# Nanobody mutations against an FKBP-type isomerase

The target is an FKBP-type peptidyl-prolyl cis-trans isomerase from Flammeovirgaceae.

Target sequence: MIRYKLFNIFIMLLTVLSISSCDDDSGFDAIVQSERDDDKIRTHLQFDLELKEGIDYQRTESGIYYQTLKKGEGDTFANDNDSLLVNYTGWVLYENNIFDSSILRDSPLQVVLPFGIPTVSENIEEETNDDGDVISTDTTYTVSYSSVIEGWTEALSLMQEGDSMRFYIPSGLGYGTQGNGSSIPANATLVFDMKLEELYAR

Starting nanobody, numbered sequentially along the chain: QVQLVESGGGLVQAGGSLRLSCAASGSTIGDYAVGWYRQAPGKQRDFLAVIFNNGSTNYADSVKGRFTISRDNAKNTAYLQMNSLKVEDTAVYYCAAARAYYGYDVYWGQGTQVTVSS

Folding the sequences together gives this model.
Amino acid sequence: MIRYKLFNIFIMLLTVLSISSCDDDSGFDAIVQSERDDDKIRTHLQFDLELKEGIDYQRTESGIYYQTLKKGEGDTFANDNDSLLVNYTGWVLYENNIFDSSILRDSPLQVVLPFGIPTVSENIEEETNDDGDVISTDTTYTVSYSSVIEGWTEALSLMQEGDSMRFYIPSGLGYGTQGNGSSIPANATLVFDMKLEELYAR
Amino acid sequence: QVQLVESGGGLVQAGGSLRLSCAASGSTIGDYAVGWYRQAPGKQRDFLAVIFNNGSTNYADSVKGRFTISRDNAKNTAYLQMNSLKVEDTAVYYCAAARAYYGYDVYWGQGTQVTVSS
């Protein structure tokens, strides 16, 4: 029997379906917001923390910034269909309010790249005789996935087993203009401390 | 730096209730995520409940429906209301506070004993 816990799931990035070619500023607003996110992260890393790019932290082409806090013993990066066991703490940059932490909940999160958080449903069908006795049991399983933010998919692909890393995720790779309820405001730049506890290939 | 002092522990009969307090000093408790944990002799520390800065909460399955975490920022104190106590709830109870700014830091209280008698 495979046991999986249901996890609290951040609401997926919802694409705002605008009715209209008349919303000409949406693409421009996203570019401006991406630049604002990037400036905010650089200011924090370079000015607040006095760190140097290429030495103390790296930047990806998508605009994620990251630091390796502790290098693990693993030498394998995650591939598609790998199952990852992840500990994390997440907060909004400069607001510094922790909105979630698997460590504080003592509940590491399973993620399967690139699909997200699996939920396994067990369906047990029993066959009974005329007296009501169970004469056979049929067990079937279904797996469904709850997506993680786009920035997580990229971030996890940069980790090896045992790595502890800090990721700065621009809002467009996070919860975007919608945020996530009362927990995460619109256009939030996110910070995650992540530890890849286990990597299960395939 | 925040300092945490737990209080409200003691002896209680099964089925009873206790409210634990986690009084903070040196910083405002509202800037922290606050968790409650317990450790019985010879066992690993168990997670019980957490309240995040935005007020959202999570509970361990073993205490869901019986325990309630809360925070009163005016009194600079977090609470664990424990109802329907069982003998297996006997442990030392700890609060912890965590915040992020330049890094992720966790601060622990000294613990308070809760003993549930049958």

Every structure and binding outcome here is a prediction from modeling, not a measurement.

## Design 1

What happens when the binder's CDR2 receives F52Q/N53M?

Predicted affinity decreases sharply, and the starting nanobody remains the current lead. Originally, binder F52 rests against target I98, F99 and D100, while binder N53 hydrogen-bonds to target N97 and the I98 backbone. The mutant cannot be placed reliably on the target. Losing the ring, the polar amide or both could be responsible.

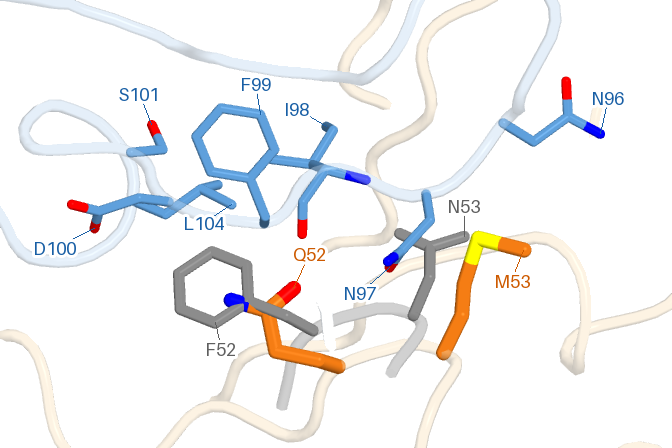
F52Q/N53M near target N97, I98, F99 and D100, with old side chains in gray, new ones in orange and target residues in blue. Dashes in these pictures mark polar contacts in a single prediction; the text counts only contacts that most of the models share.

## Design 2

How does N54G/S56N, also in CDR2, compare with the start?

The pair is predicted to be helpful and becomes the current lead. Binder N54 originally hydrogen-bonds to S183 in a target loop. Now binder N56 supplies that bond, where serine had no consistent contact, and the G54 backbone bonds to target S182. Glycine may let the loop settle closer, but neither mutation can be credited alone.

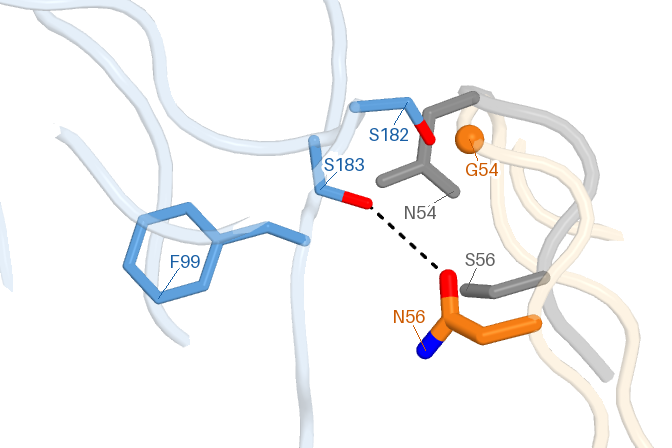
N54G/S56N with target F99, S182 and S183.

## Design 3

What does an added negative charge do in the CDR2 mutation N58D?

It is predicted to be harmless, with no clear gain, so the current lead stays. Binder D58 keeps the asparagine's contact with target R105 and adds a salt bridge. The cost of drawing charged groups out of water may cancel their attraction.

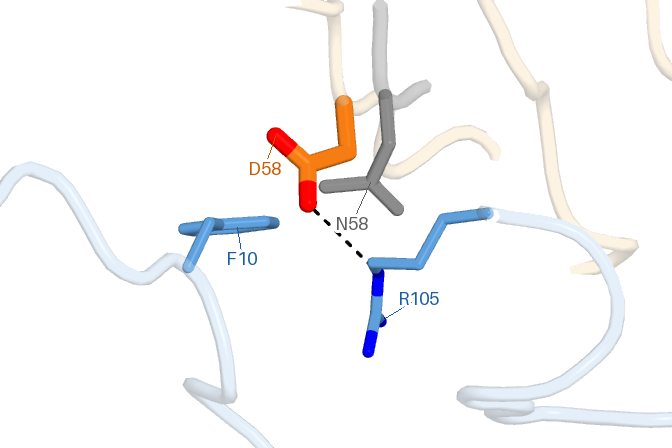
N58D with target R105 and F10.

## Design 4

How does the binder respond to Y104T in CDR3?

Predicted affinity is essentially unchanged, and the mutation is not kept. The tyrosine lies against target T89 and I98, whereas threonine only grazes these residues, W91 and D193. The ring apparently contributes little in this pose.

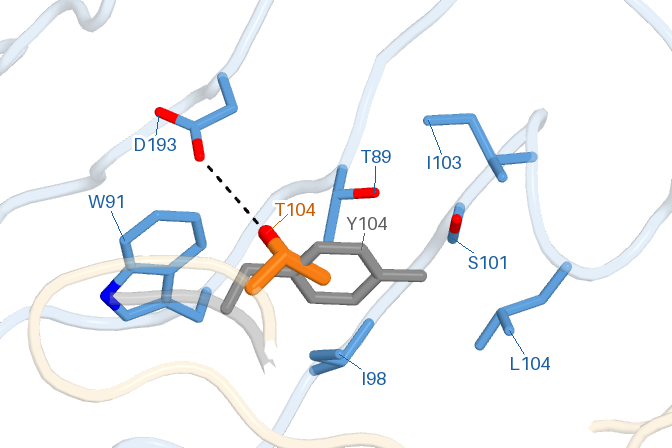
Y104T with target T89, W91, I98 and D193.

## Design 5

What follows from F52I, which trades a CDR2 ring for a branched side chain?

It is expected to reduce affinity and is dropped. Binder F52 spans target I98, F99 and D100, but isoleucine reaches only F99. The bond from binder G54 to target S182 also disappears. Hydrophobicity alone seems insufficient here, perhaps because this stretch needs a broad, flat partner.

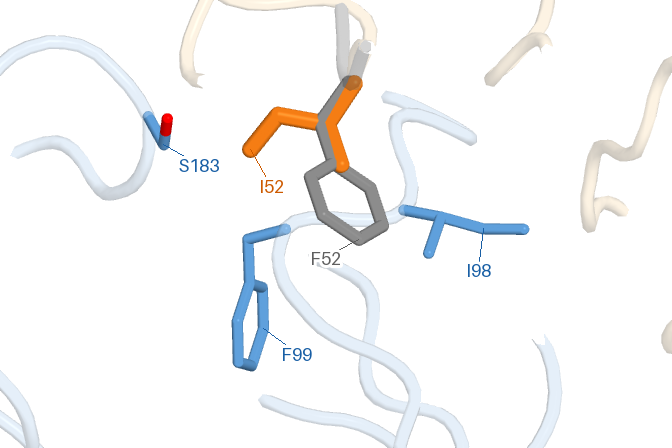
F52I near target I98, F99 and S183, with the old binder overlaid on the new pose.

## Design 6

What is the effect of R99F in CDR3?

The calculation neither favors nor disfavors it, and the current lead stands. The arginine only brushes target N96 and I98. Phenylalanine rests against N96, and binder A100 gains contact with target I98, but this extra packing appears to be worth little.

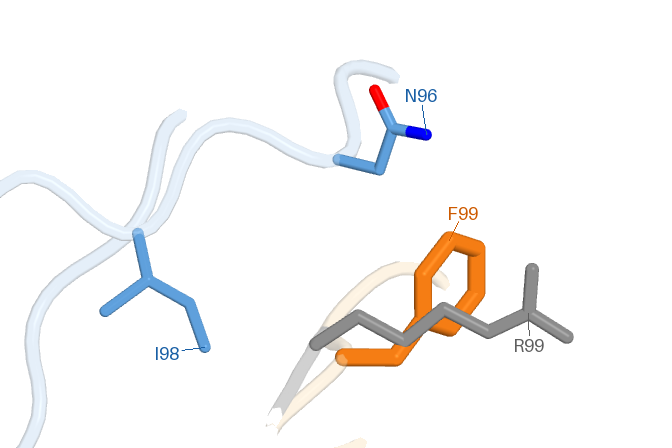
R99F with target N96 and I98.

## Design 7

How does CDR2 fare with F52W/N53S?

The pair is predicted to be harmless, without improving on the current lead. Binder W52 retains the contacts with target I98, F99 and D100 and extends to S101, L104 and R105. Binder S53 touches target N97, as the asparagine does. The result fits a preference for an aromatic residue at binder position 52, though the two mutations could mask each other's effects.

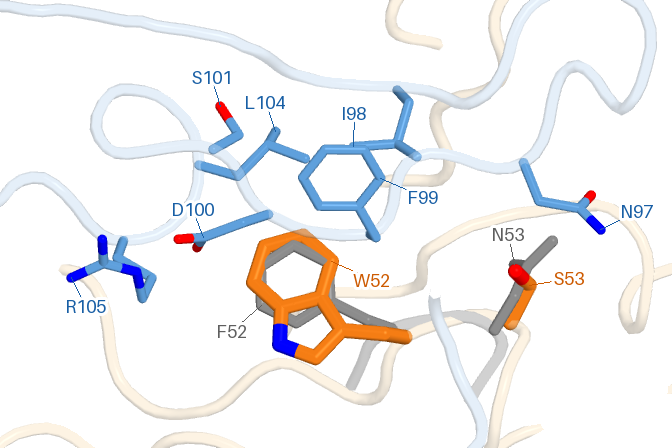
F52W/N53S with target N97 through S101, L104 and R105.

## Design 8

What does A100K, a longer and charged side chain in CDR3, do?

It is disfavored by the calculation and set aside. Like alanine, the lysine touches target W91. It adds packing on target I98, a backbone hydrogen bond with N96 and a salt bridge to D193. However, its positive charge sits near target R166, and binder Y102 loses target H44. Repulsion and crowding plausibly outweigh the additions.

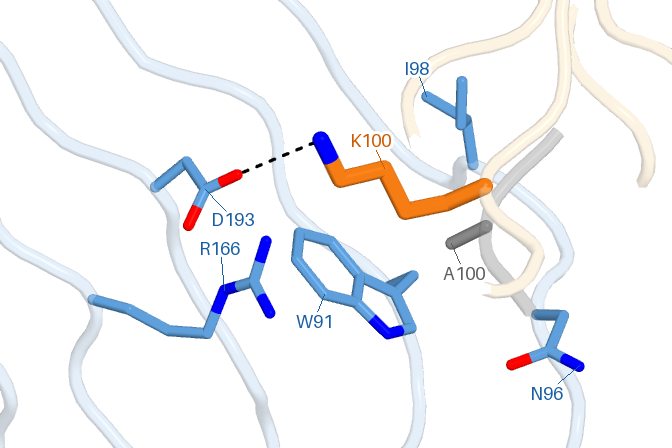
A100K with target W91, N96, I98, R166 and D193.

## Design 9

What results from V50Y/Y104V, which alters CDR2 and CDR3 together?

Predicted affinity decreases, so neither mutation is kept. Binder Y50 still contacts target L104, but the binder's framework residue F47 no longer does. Binder V104 keeps target T89 and exchanges I98 for W91. Since the similarly sized threonine is tolerated in design 4, crowding by Y50 is a reasonable suspect, although this design does not isolate it.

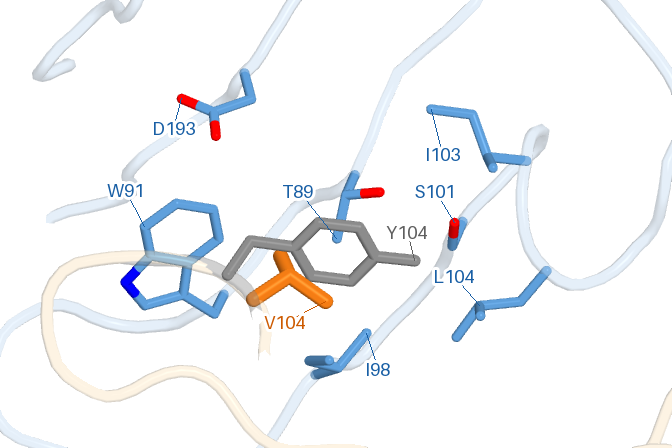
Y104V with target T89, W91, I98 and D193.

## Design 10

How does D31T/Y104N, in CDR1 and CDR3, compare with the current lead?

Predicted affinity holds about level, and design 2 stays in place. Binder residue 31 remains marginal, skimming target N97 instead of N96. Binder N104 replaces the tyrosine's packing with a hydrogen bond to target D193, while binder Y102 loses target H44 and L49. These gains and losses may balance.

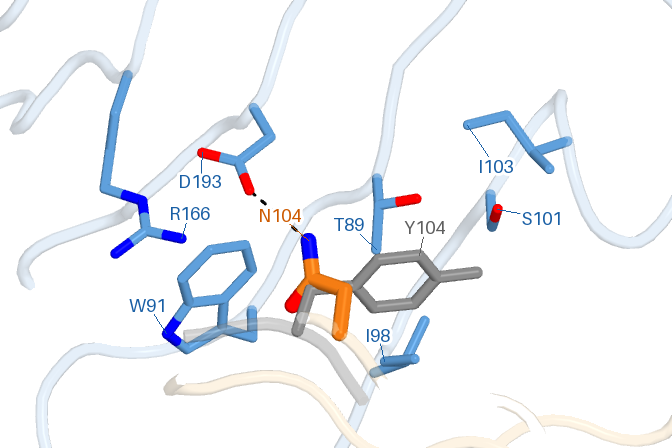
Y104N with target T89, I98 and D193.

## Design 11

What happens when R99P restricts the CDR3 backbone?

It is predicted to be harmless but brings no advantage, and is not adopted. Proline, like arginine, hardly meets the target, yet the binder repositions. Binder A33 gains contact with target I98, and binder N53 and N56 bond to the backbone of target I98 and F99, respectively. Meanwhile binder G54 loses target S182, and binder Y102 loses target H44 and L49. The exchange appears roughly even.

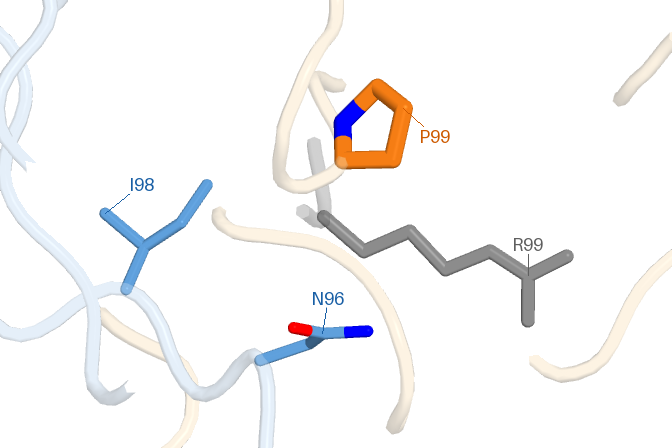
R99P with target N96 and I98.

## Design 12

What comes of A98V, a small enlargement at the base of CDR3?

It is expected to enhance affinity and joins N54G/S56N in the current lead. Valine contacts target L104, as alanine does, but the binder settles differently. Binder Y37 now packs against target L104, binder A33 against target I98, and binder A100 against target N96. The binder's G54 and Y102 lose the same contacts as in design 11.

Because that design also moves, with no predicted gain, movement alone is unlikely to be the explanation. A snugger hydrophobic fit around target L104 is more plausible.

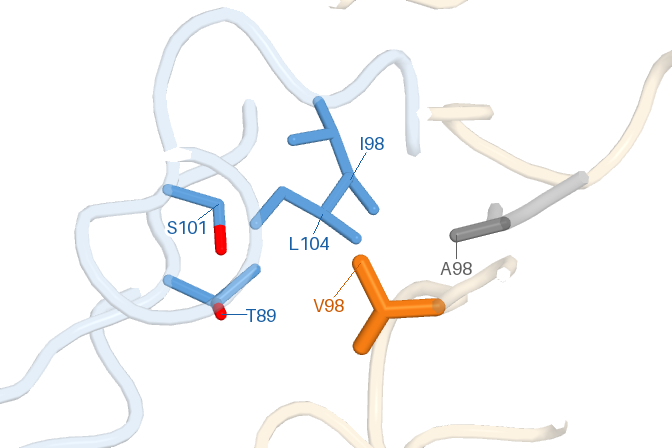
A98V with target T89, I98, S101 and L104.

## Design 13

With V98 in place, what does the CDR3 mutation Y104R do?

Predicted affinity barely moves, and the current lead is retained. In the shifted pose, binder Y104 lies against target S164, D193, M194 and K195 and hydrogen-bonds to the backbone of M165 and M194. Arginine keeps only the S164 contact and approaches the like-charged target K70. Binder G103 also loses its bond to target T89.

New bonds from binder N53 and N56 to the backbone of target I98 and F99 may compensate, but the contacts do not fully explain this tolerance.

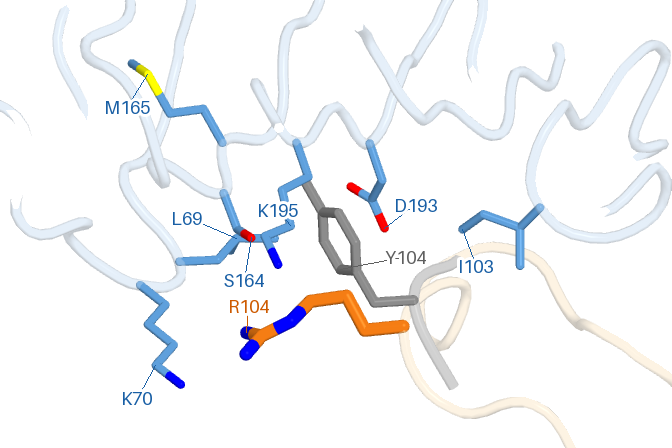
Y104R with target K70, S164, M165, D193 and K195.

## Design 14

How does the current lead respond to Y101S in CDR3?

The mutation is predicted to be very harmful and is discarded. In the current lead, binder Y101 nestles against target H44, W91, R166 and Y168, hydrogen-bonding to H44 and, through its backbone, to R166. Serine merely grazes target N96, and the bond from binder G103 to target T89 is lost. The tyrosine probably anchors CDR3, with a ring and a hydroxyl reach that serine cannot match.

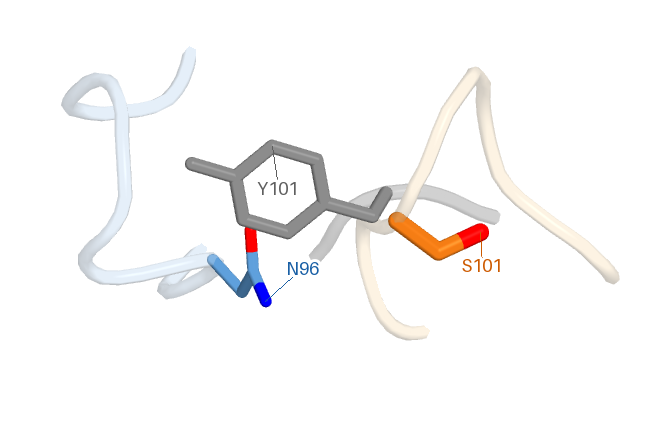
Y101S near target N96, with the old binder overlaid on the new pose.

## Design 15

What is the effect of placing leucine in CDR3 with Y104L?

It is favored by the calculation and becomes part of the current lead. Leucine gives up the tyrosine's hydrogen bonds but preserves its packing on target S164, D193, M194 and K195, and adds I103. Binder V98 gains target T89, while binder F52 loses target S101. A compact nonpolar side chain may fit this site more closely than tyrosine or arginine.

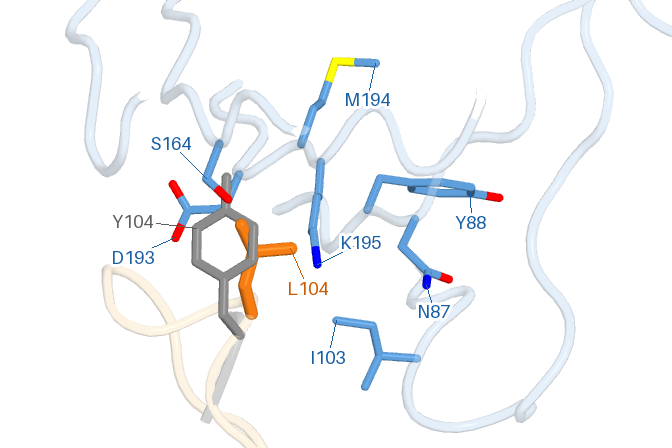
Y104L with target I103, S164, D193, M194 and K195.

## The resulting nanobody

The best design overall carries N54G/S56N/A98V/Y104L. Its predicted affinity is far higher than the starting nanobody's, and its interface is modeled with confidence.

Final sequence: QVQLVESGGGLVQAGGSLRLSCAASGSTIGDYAVGWYRQAPGKQRDFLAVIFNGGNTNYADSVKGRFTISRDNAKNTAYLQMNSLKVEDTAVYYCAAVRAYYGLDVYWGQGTQVTVSS

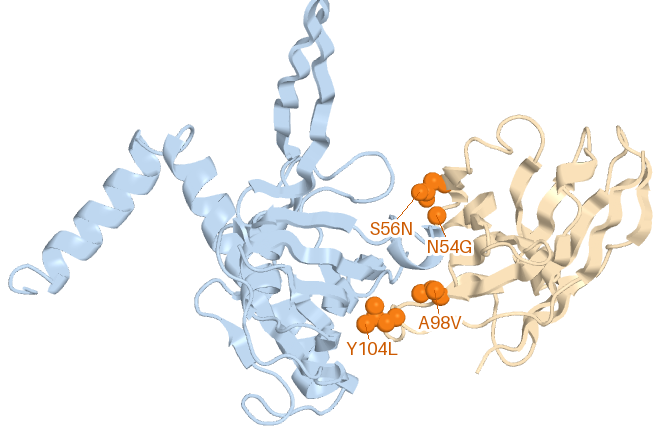
The whole final complex, with the target in pale blue, the binder in pale orange and side chains that differ from the start as orange spheres.

## What this target wants from a binder

The predictions favor a close hydrophobic fit around the target's helical I103 and L104. Binder Y37, F47, V50 and V98 surround target L104, while binder L104 and V106 meet target I103. At the binder's position 104, several side chains are tolerated, but only leucine, tried alongside V98, improves predicted affinity.

The calculations also favor aromatic anchors: tyrosine at binder position 101, among target H44, W91, R166 and Y168, and phenylalanine or possibly tryptophan at binder position 52, across target I98 to D100. Binder N53 and G103 provide hydrogen bonds, and binder R45 forms a salt bridge with target D106. The binder's G54/N56 pair is favored when introduced, although neither residue is a steady contact in the final model.

The predictions argue against shrinking either aromatic anchor, placing lysine at binder position 100 near target R166 and, less certainly, adding bulk at binder position 50. New salt bridges from binder positions 58 and 100 bring no predicted gain, so an added contact is best judged together with what it displaces.